# Design review: a minibinder against Branchiostoma transmembrane protein 254

The target is transmembrane protein 254 from Branchiostoma.

Target sequence: MAAPMAGGEPFFRRASPFWMSFITVGFTIFGFAVYAPQSVPWYMLGPVGTLTQHLIKNYPAQLYKGFWVAWGIHTVEAVIAAILTGVKNIGGVTRLKWIVQTQLFGLASLYMLILYKPKAKAS

Starting binder: SPEEEQEEEDLRKLEAAERLVSSALSFVTALAEAGAAETGDPGGADPVLLAAQARLRFILRLIEEEIRERRAAQ

Predicted complex (target, then binder):
Amino acid sequence: MAAPMAGGEPFFRRASPFWMSFITVGFTIFGFAVYAPQSVPWYMLGPVGTLTQHLIKNYPAQLYKGFWVAWGIHTVEAVIAAILTGVKNIGGVTRLKWIVQTQLFGLASLYMLILYKPKAKAS
Amino acid sequence: SPEEEQEEEDLRKLEAAERLVSSALSFVTALAEAGAAETGDPGGADPVLLAAQARLRFILRLIEEEIRERRAAQ
Repeated sequence: MAAPMAGGEPFFRRASPFWMSFITVGFTIFGFAVYAPQSVPWYMLGPVGTLTQHLIKNYPAQLYKGFWVAWGIHTVEAVIAAILTGVKNIGGVTRLKWIVQTQLFGLASLYMLILYKPKAKAS
Repeated sequence: SPEEEQEEEDLRKLEAAERLVSSALSFVTALAEAGAAETGDPGGADPVLLAAQARLRFILRLIEEEIRERRAAQ
């Protein structure tokens, strides 16, 4: 068995590049829809742009609420990741990677940490 | 014993996580109820708040399962 890094288990699993890209693009569109809707030529973005224009026109309060609810949920999930890495004996830089990845990508990151089963501790 | 003390501490941390998620869920539910009162529709669900509720319930369920598994192993 490899020696543990920095006081804990070395387990880290990067979120799917597909989900990382999808979430990044989604939050970028979301942020522009809320804070700079006039900065984007929505008509050029096909069905996504059409839907977003509809939401900007008819549901601006819901867009604002949705944007910050999404970031709030990501923050809750990052706190859970900080707790779970402690409970699952993941420390050092690896723990920081989990917290940052979860803050940015939420459940797409946290799900893997929740399902991780650490090795039994020697007694 | 040190091992029992560590497991008790780990359970306390998991129970703190459970409380955090439960509080977030209660807050989201309160926002949903305030929105329903504002529209006058008792079934008028804000889809943003419904999605948040569903996500928080899922996370809560997973944490509760972890707690149950650890308690059953004692």

All structures and binding changes described here are computed predictions, not measurements.

## Alanine in place of Val21

The binder's Val21, in its first helix, rests against the target's Ile80. Taken alone, the alanine variant is predicted to bind the target far more tightly than the starting design, and it becomes the running best. Ala21 only grazes Ile80, but the binder's Ala24 now meets target Val76, and its Ile59 reaches target Leu107 and Leu110. The smaller side chain probably lets both binder helices settle closer.

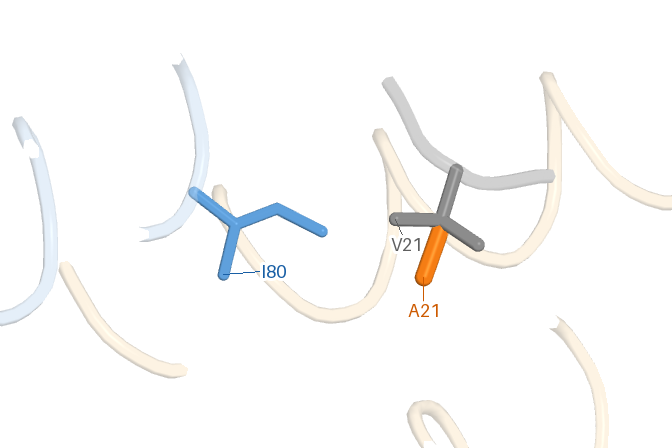
Alanine in place of Val21 beside target Ile80, with the old side chain gray, the new one orange and the target blue. These views use one predicted model apiece and draw its polar contacts as dashes; the text follows the consensus of the predictions, so the two can differ.

## Isoleucine in place of Arg70

Arg70, in the binder's second helix, brushes the target's Val87. Isoleucine here is expected to disfavor complex formation strongly, and the swap is dropped. Ile70 finds no lasting partner. Losing so faint a contact hardly explains the result, though a long, polar side chain may suit this peripheral position better.

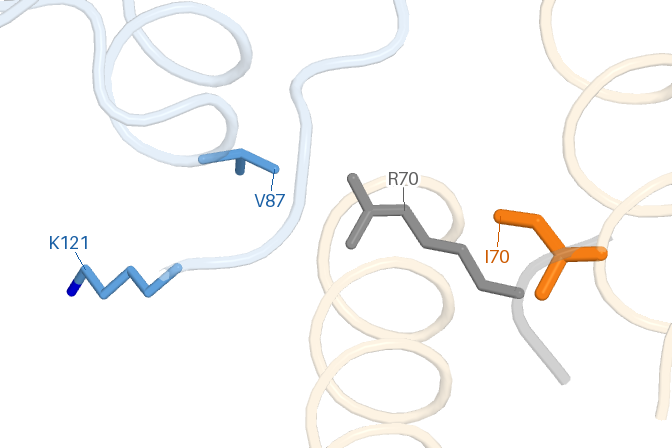
Isoleucine in place of Arg70, with target Val87 and Lys121.

## Serine, glutamate and arginine in place of Lys13, Ala17 and Leu62

These binder residues lie against the target's Val87, Ile83 and Ile114, respectively. In summary, the three swaps are a large predicted setback, and none is kept. The variant has no reliable docking position. Two new charges facing hydrophobic side chains are a plausible cause, but the blame cannot be assigned to one swap.

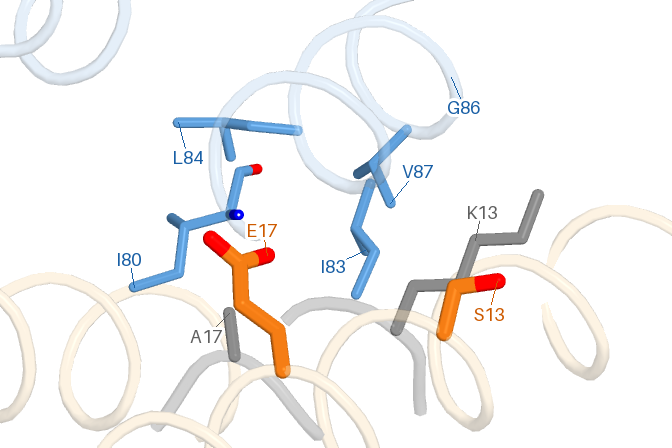
Glutamate in place of Ala17 and serine in place of Lys13, with target Ile80, Ile83, Leu84 and Val87.

## Serine in place of Lys13

This variant changes only the binder's Lys13, which leans on target Val87. Predicted binding goes down, so lysine stays. Ser13 still touches Val87, but the binder's Leu14 loses that residue, and its Ile59 loses target Leu107 and Leu110. Lysine's long hydrocarbon stem may help hold the binder in position. The loss is milder than with all three swaps, suggesting that at least one of the other two also hurts.

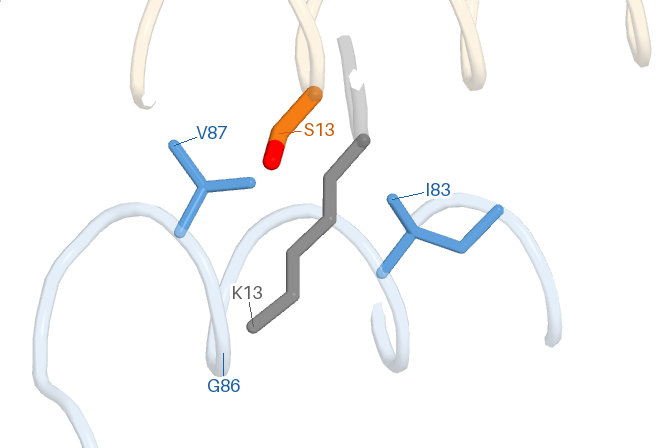
Serine in place of Lys13, with target Ile83, Gly86 and Val87.

## Leucine in place of Ala52

Ala52, in the binder's second helix, contacts the target's Ile73. All told, the leucine variant is predicted to bind more strongly, and it becomes the running best. Leu52 spans target Val69, Ala70 and Ile73, while the binder's Val28 gains Ile73 and its Leu31 gains Val69. Leucine seems to cover a hydrophobic patch that alanine is too short to fill.

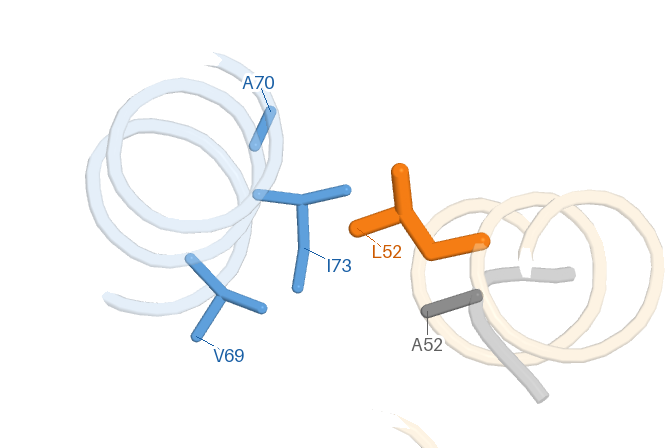
Leucine in place of Ala52, with target Val69, Ala70 and Ile73.

## Leucine in place of Ala17

The binder's Ala17, in the first helix, sits against target Ile83. As a result of this swap, much of the predicted affinity is lost, and alanine is retained. No dependable complex emerges. Leucine's particular shape may fit poorly here, but there are no contacts to confirm that.

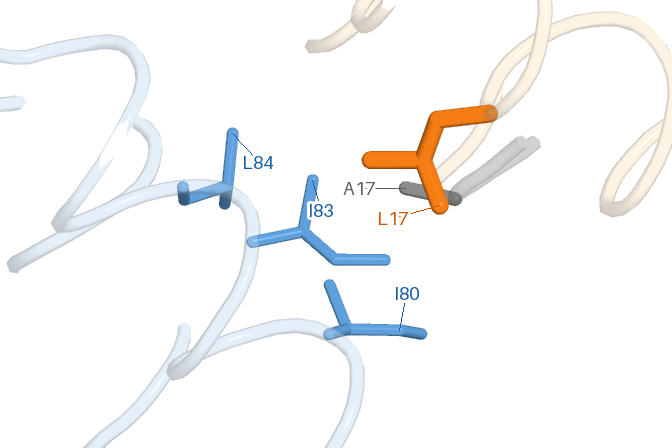
Leucine in place of Ala17, with target Ile80, Ile83 and Leu84.

## Serine in place of Glu66

Glu66, in the binder's second helix, forms a salt bridge with the target's Lys117. Taken alone, the serine variant is predicted to bind less tightly than the running best, and it is set aside. Ser66 merely skims target Ile114. Short and uncharged, it cannot replace the ion pair, which probably accounts for the loss.

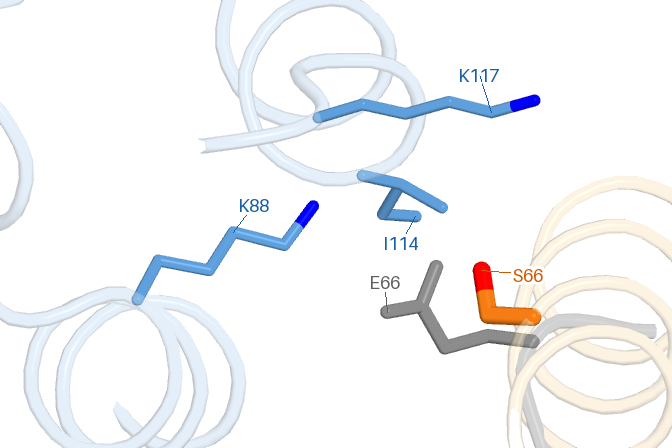
Serine in place of Glu66, with target Lys88, Ile114 and Lys117.

## Proline in place of Ala21

The binder's Ala21 makes only light contact with target Ile80. Proline is predicted to disfavor complex formation strongly, so alanine stays. The binder's placement becomes uncertain. Proline lacks the backbone hydrogen that a helix needs for hydrogen bonding, and may distort the first helix where it faces the target.

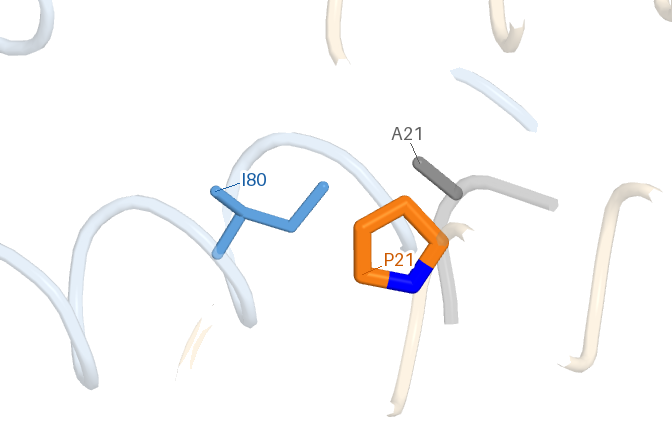
Proline in place of Ala21, beside target Ile80.

## Lysine in place of Thr39

Thr39, in the binder's first helix, has no persistent contact with the target. In summary, lysine is predicted to be a neutral change, and it is not adopted. Lys39 makes no lasting contact either, so its charge presumably faces solvent.

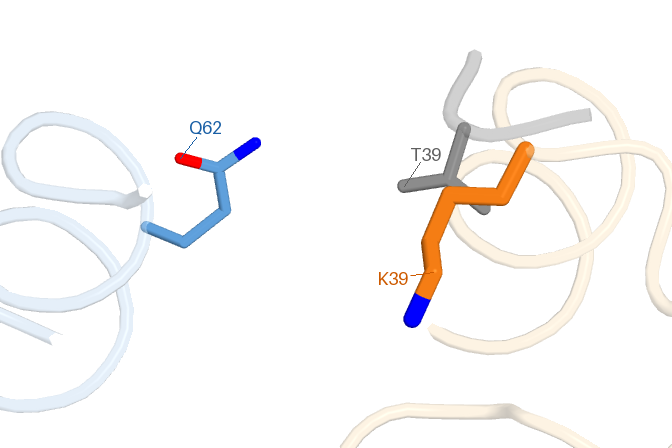
Lysine in place of Thr39, with target Gln62.

## Isoleucine in place of Ala17

The binder's Ala17 rests on target Ile83. With isoleucine, predicted binding stays about where it is, and the running best keeps alanine. Ile17 touches target Ile80, Ile83 and Leu84; the binder's Lys13 also gains Ile83, and its Ile63 gains Ile114. The extra contacts bring no clear benefit. Since leucine is the same size and fares far worse, shape appears to matter more than volume here.

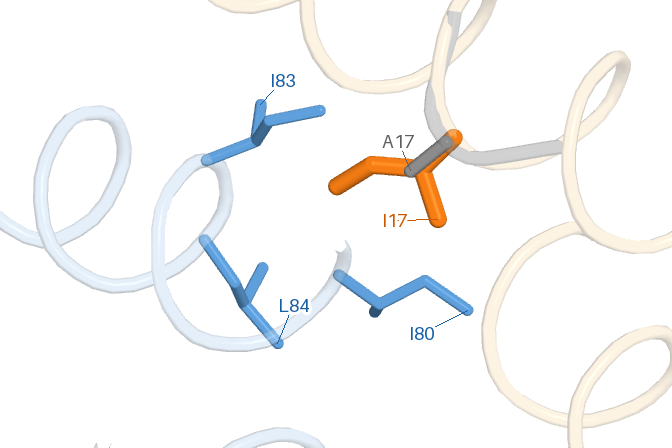
Isoleucine in place of Ala17, with target Ile80, Ile83 and Leu84.

## Lysine in place of Glu66

This swap reverses the charge of the binder's Glu66, which pairs with target Lys117. All told, the variant is predicted to bind far more weakly, and it is discarded. It settles into no convincing position. Repulsion from target Lys117 and nearby Lys88 would explain why a positive charge costs more than neutral serine does.

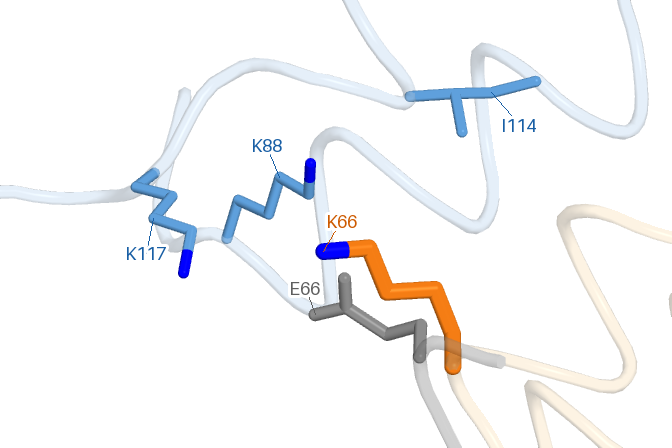
Lysine in place of Glu66, with target Lys88, Ile114 and Lys117.

## Tryptophan in place of Arg70

The binder's Arg70 just reaches target Val87. As a result of the tryptophan swap, predicted affinity is lost, and arginine remains. Trp70 does pack against Val87, which may be why it costs less than isoleucine. Still, neither hydrophobic residue matches arginine, and the contacts do not show why.

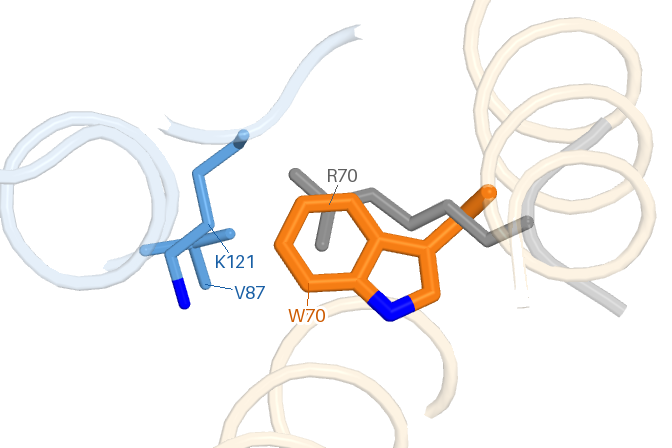
Tryptophan in place of Arg70, with target Val87 and Lys121.

## Aspartate in place of Ile63

Ile63, in the binder's second helix, lightly touches target Ile80 and Ile114. Taken alone, the aspartate variant is expected to bind far less tightly than the running best, and it goes no further. No reliable binding arrangement is found. Burying a carboxylate among hydrophobic side chains is probably costly, even where the original contacts are light.

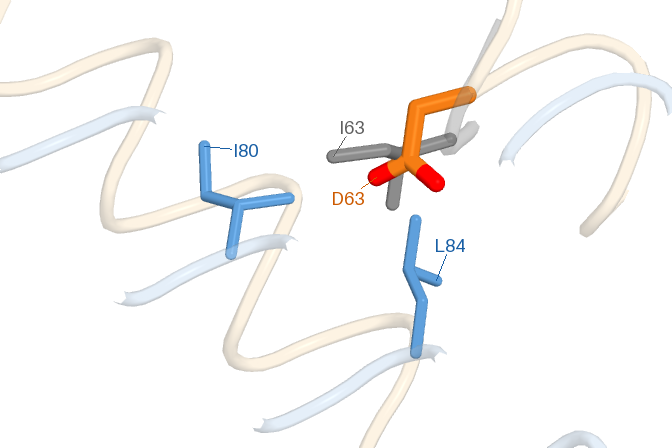
Aspartate in place of Ile63, with target Ile80 and Leu84.

## Tryptophan, valine and asparagine in place of Leu20, Leu31 and Asp46

In the binder's first helix, Leu20 covers target Val76, Val79 and Ile80, and Leu31 meets target Val69. The binder's loop residue Asp46 grazes target Gln62. Together the swaps are expected to disfavor complex formation strongly, and all are dropped. Trp20 loses Ile80, Val31 shifts to target Lys65, Asn46 has no regular partner, and the binder's Val48 loses target Gly66. Poorer hydrophobic packing is a reasonable explanation, though no swap is isolated.

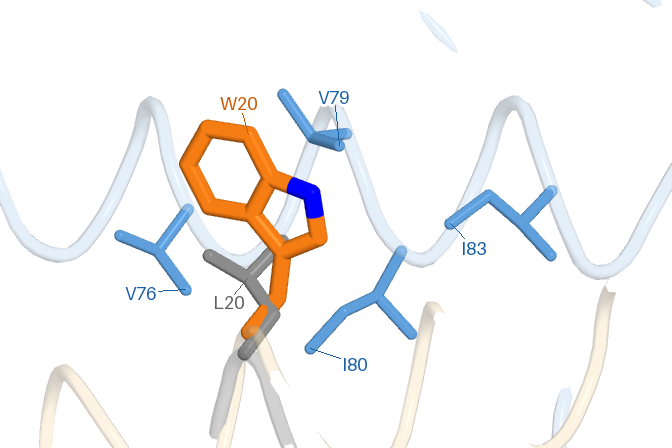
Tryptophan in place of Leu20, with target Val76, Val79, Ile80 and Ile83.

## Phenylalanine in place of Leu31 and Arg70, lysine in place of Val48

The binder's Leu31 contacts target Val69, its Val48 contacts target Phe30 and Gly66, and its Arg70 brushes target Val87. In summary, this set is a large predicted setback and is not carried forward. Phe31 spreads over target Lys65, Gly66 and Val69, Lys48 keeps only Phe30, and Phe70 has no lasting contact. The binder's first helix gains contacts with target Val69, Gln62 and Tyr59, but the binder's Leu49 and Leu52 lose Val69. The second helix may be displaced, and removing Arg70, costly in both single swaps, may contribute.

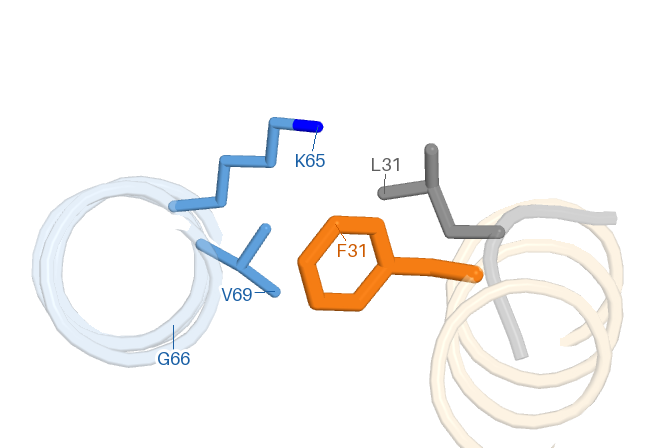
Phenylalanine in place of Leu31, with target Lys65, Gly66 and Val69.

## Threonine in place of Asp46

Asp46, in the loop between the binder's helices, makes glancing contact with target Gln62. Predicted binding essentially stays put with threonine, and the running best is unchanged. Thr46 sits more fully against Gln62, but this contact at the rim seems to contribute little.

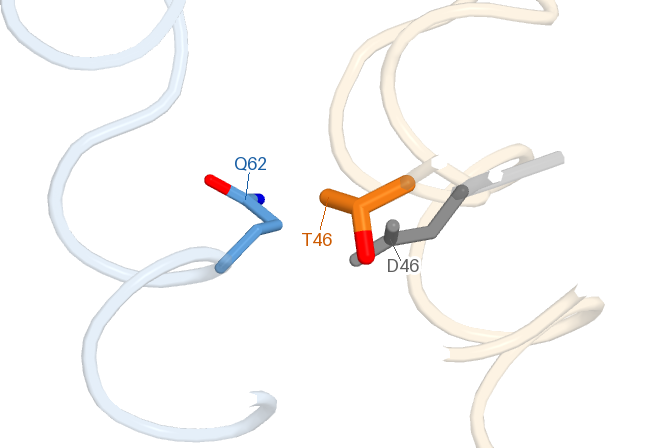
Threonine in place of Asp46, beside target Gln62.

## Leucine, glutamine and threonine in place of Asp10, Glu38 and Arg55

In the binder's first helix, Asp10 touches target Val87 and Glu38 has no regular partner. Its Arg55, in the second helix, hydrogen-bonds to target His74, forms a salt bridge with Glu77 and lies against Leu107. All told, the variant is predicted to bind far more weakly, and it is rejected. It has no trustworthy docking position, so contacts cannot show which swap is responsible.

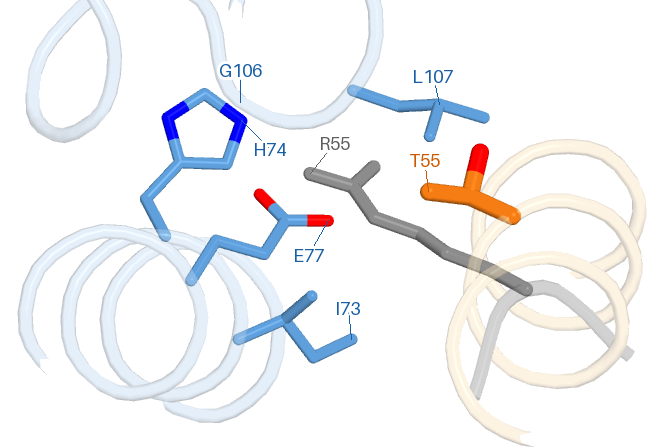
Threonine in place of Arg55, with target Ile73, His74, Glu77 and Leu107.

## Phenylalanine in place of Asp10

The binder's Asp10 lies against target Val87. As a result of this swap, predicted affinity is largely lost, and aspartate stays. The complex is too uncertain to read contacts from. Position 10 may need a small polar residue, which would also fit the result for the set containing Leu10.

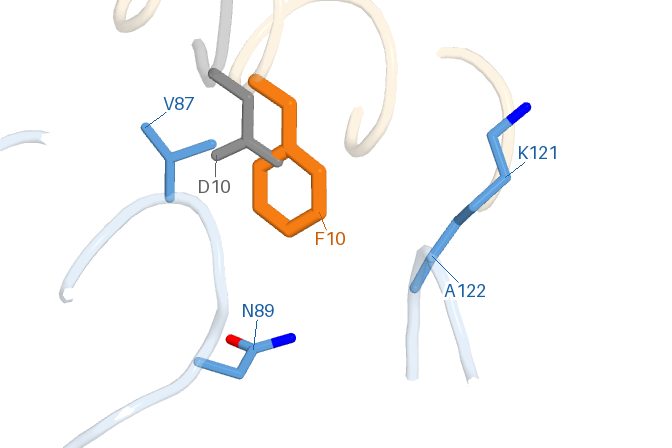
Phenylalanine in place of Asp10, with target Val87, Asn89 and Lys121.

## Asparagine, isoleucine and aspartate in place of Asp10, Leu31 and Arg55

The binder's Asp10 touches target Val87, its Leu31 touches target Val69, and its Arg55 engages target His74, Glu77 and Leu107. Taken as a whole, this variant is predicted to bind more tightly than the running best, and it takes over that role. Asn10 keeps Val87, and Ile31 adds target Lys65 to Val69. The binder's Leu62 gains target Tyr111, while its Leu49 loses Val69. Asp55 keeps Leu107 but gives up both polar bonds and sits near the like-charged Glu77, which would ordinarily be unfavorable. The contacts do not readily explain the gain, and no single swap can be credited.

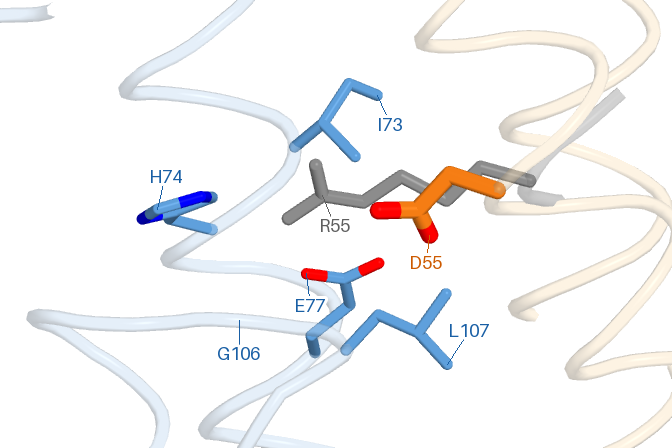
Aspartate in place of Arg55, with target Ile73, His74, Glu77 and Leu107.

## The resulting design

The best design overall carries Asn10, Ala21, Ile31, Leu52 and Asp55. It is predicted to bind far more strongly than the starting binder, with a confidently modelled interface.

Final binder: SPEEEQEEENLRKLEAAERLASSALSFVTAIAEAGAAETGDPGGADPVLLALQADLRFILRLIEEEIRERRAAQ

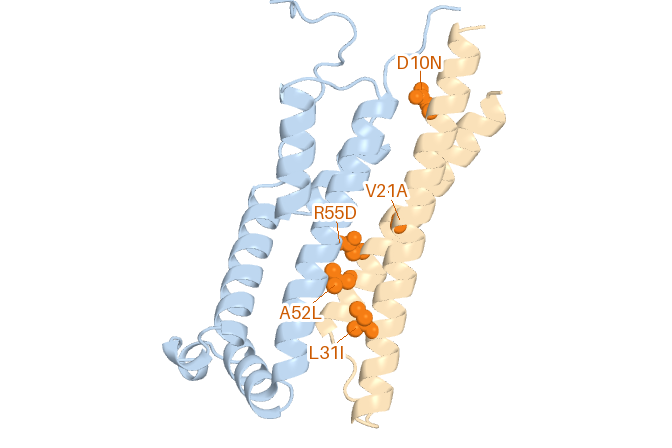
The final complex, with the target pale blue, the binder pale orange and the side chains that differ from the start as orange spheres.

## What this target wants from a binder

The predictions favor two helices laid across a mostly hydrophobic surface. The binder's Lys13, Leu14, Ala17 and Leu20 cover the target from Val76 to Val87. Its Val28, Ile31, Leu52 and Leu56 cover target Val69 and Ile73, with binder Val48 against target Phe30 and Gly66. Its Phe58, Ile59 and Leu62 meet target Leu107, Leu110, Tyr111 and Ile114.

Fit appears to matter more than bulk. The clearest predicted gains come from alanine at binder position 21 and leucine at 52, while position 17 accepts alanine or isoleucine but not leucine. At the edge, the predictions favor a small polar residue at 10, lysine at 13, arginine at 70 and glutamate at 66. In the final design, Glu66 pairs with target Lys88 and binder Glu69 with target Lys117. Binder positions 39 and 46 appear tolerant. The salt bridge to target Glu77 seems dispensable, although the value of Asp55 alone is unknown.

The predictions argue against proline at binder position 21, aspartate at 63, a positive charge at 66, and large hydrophobic residues at 10 or 70.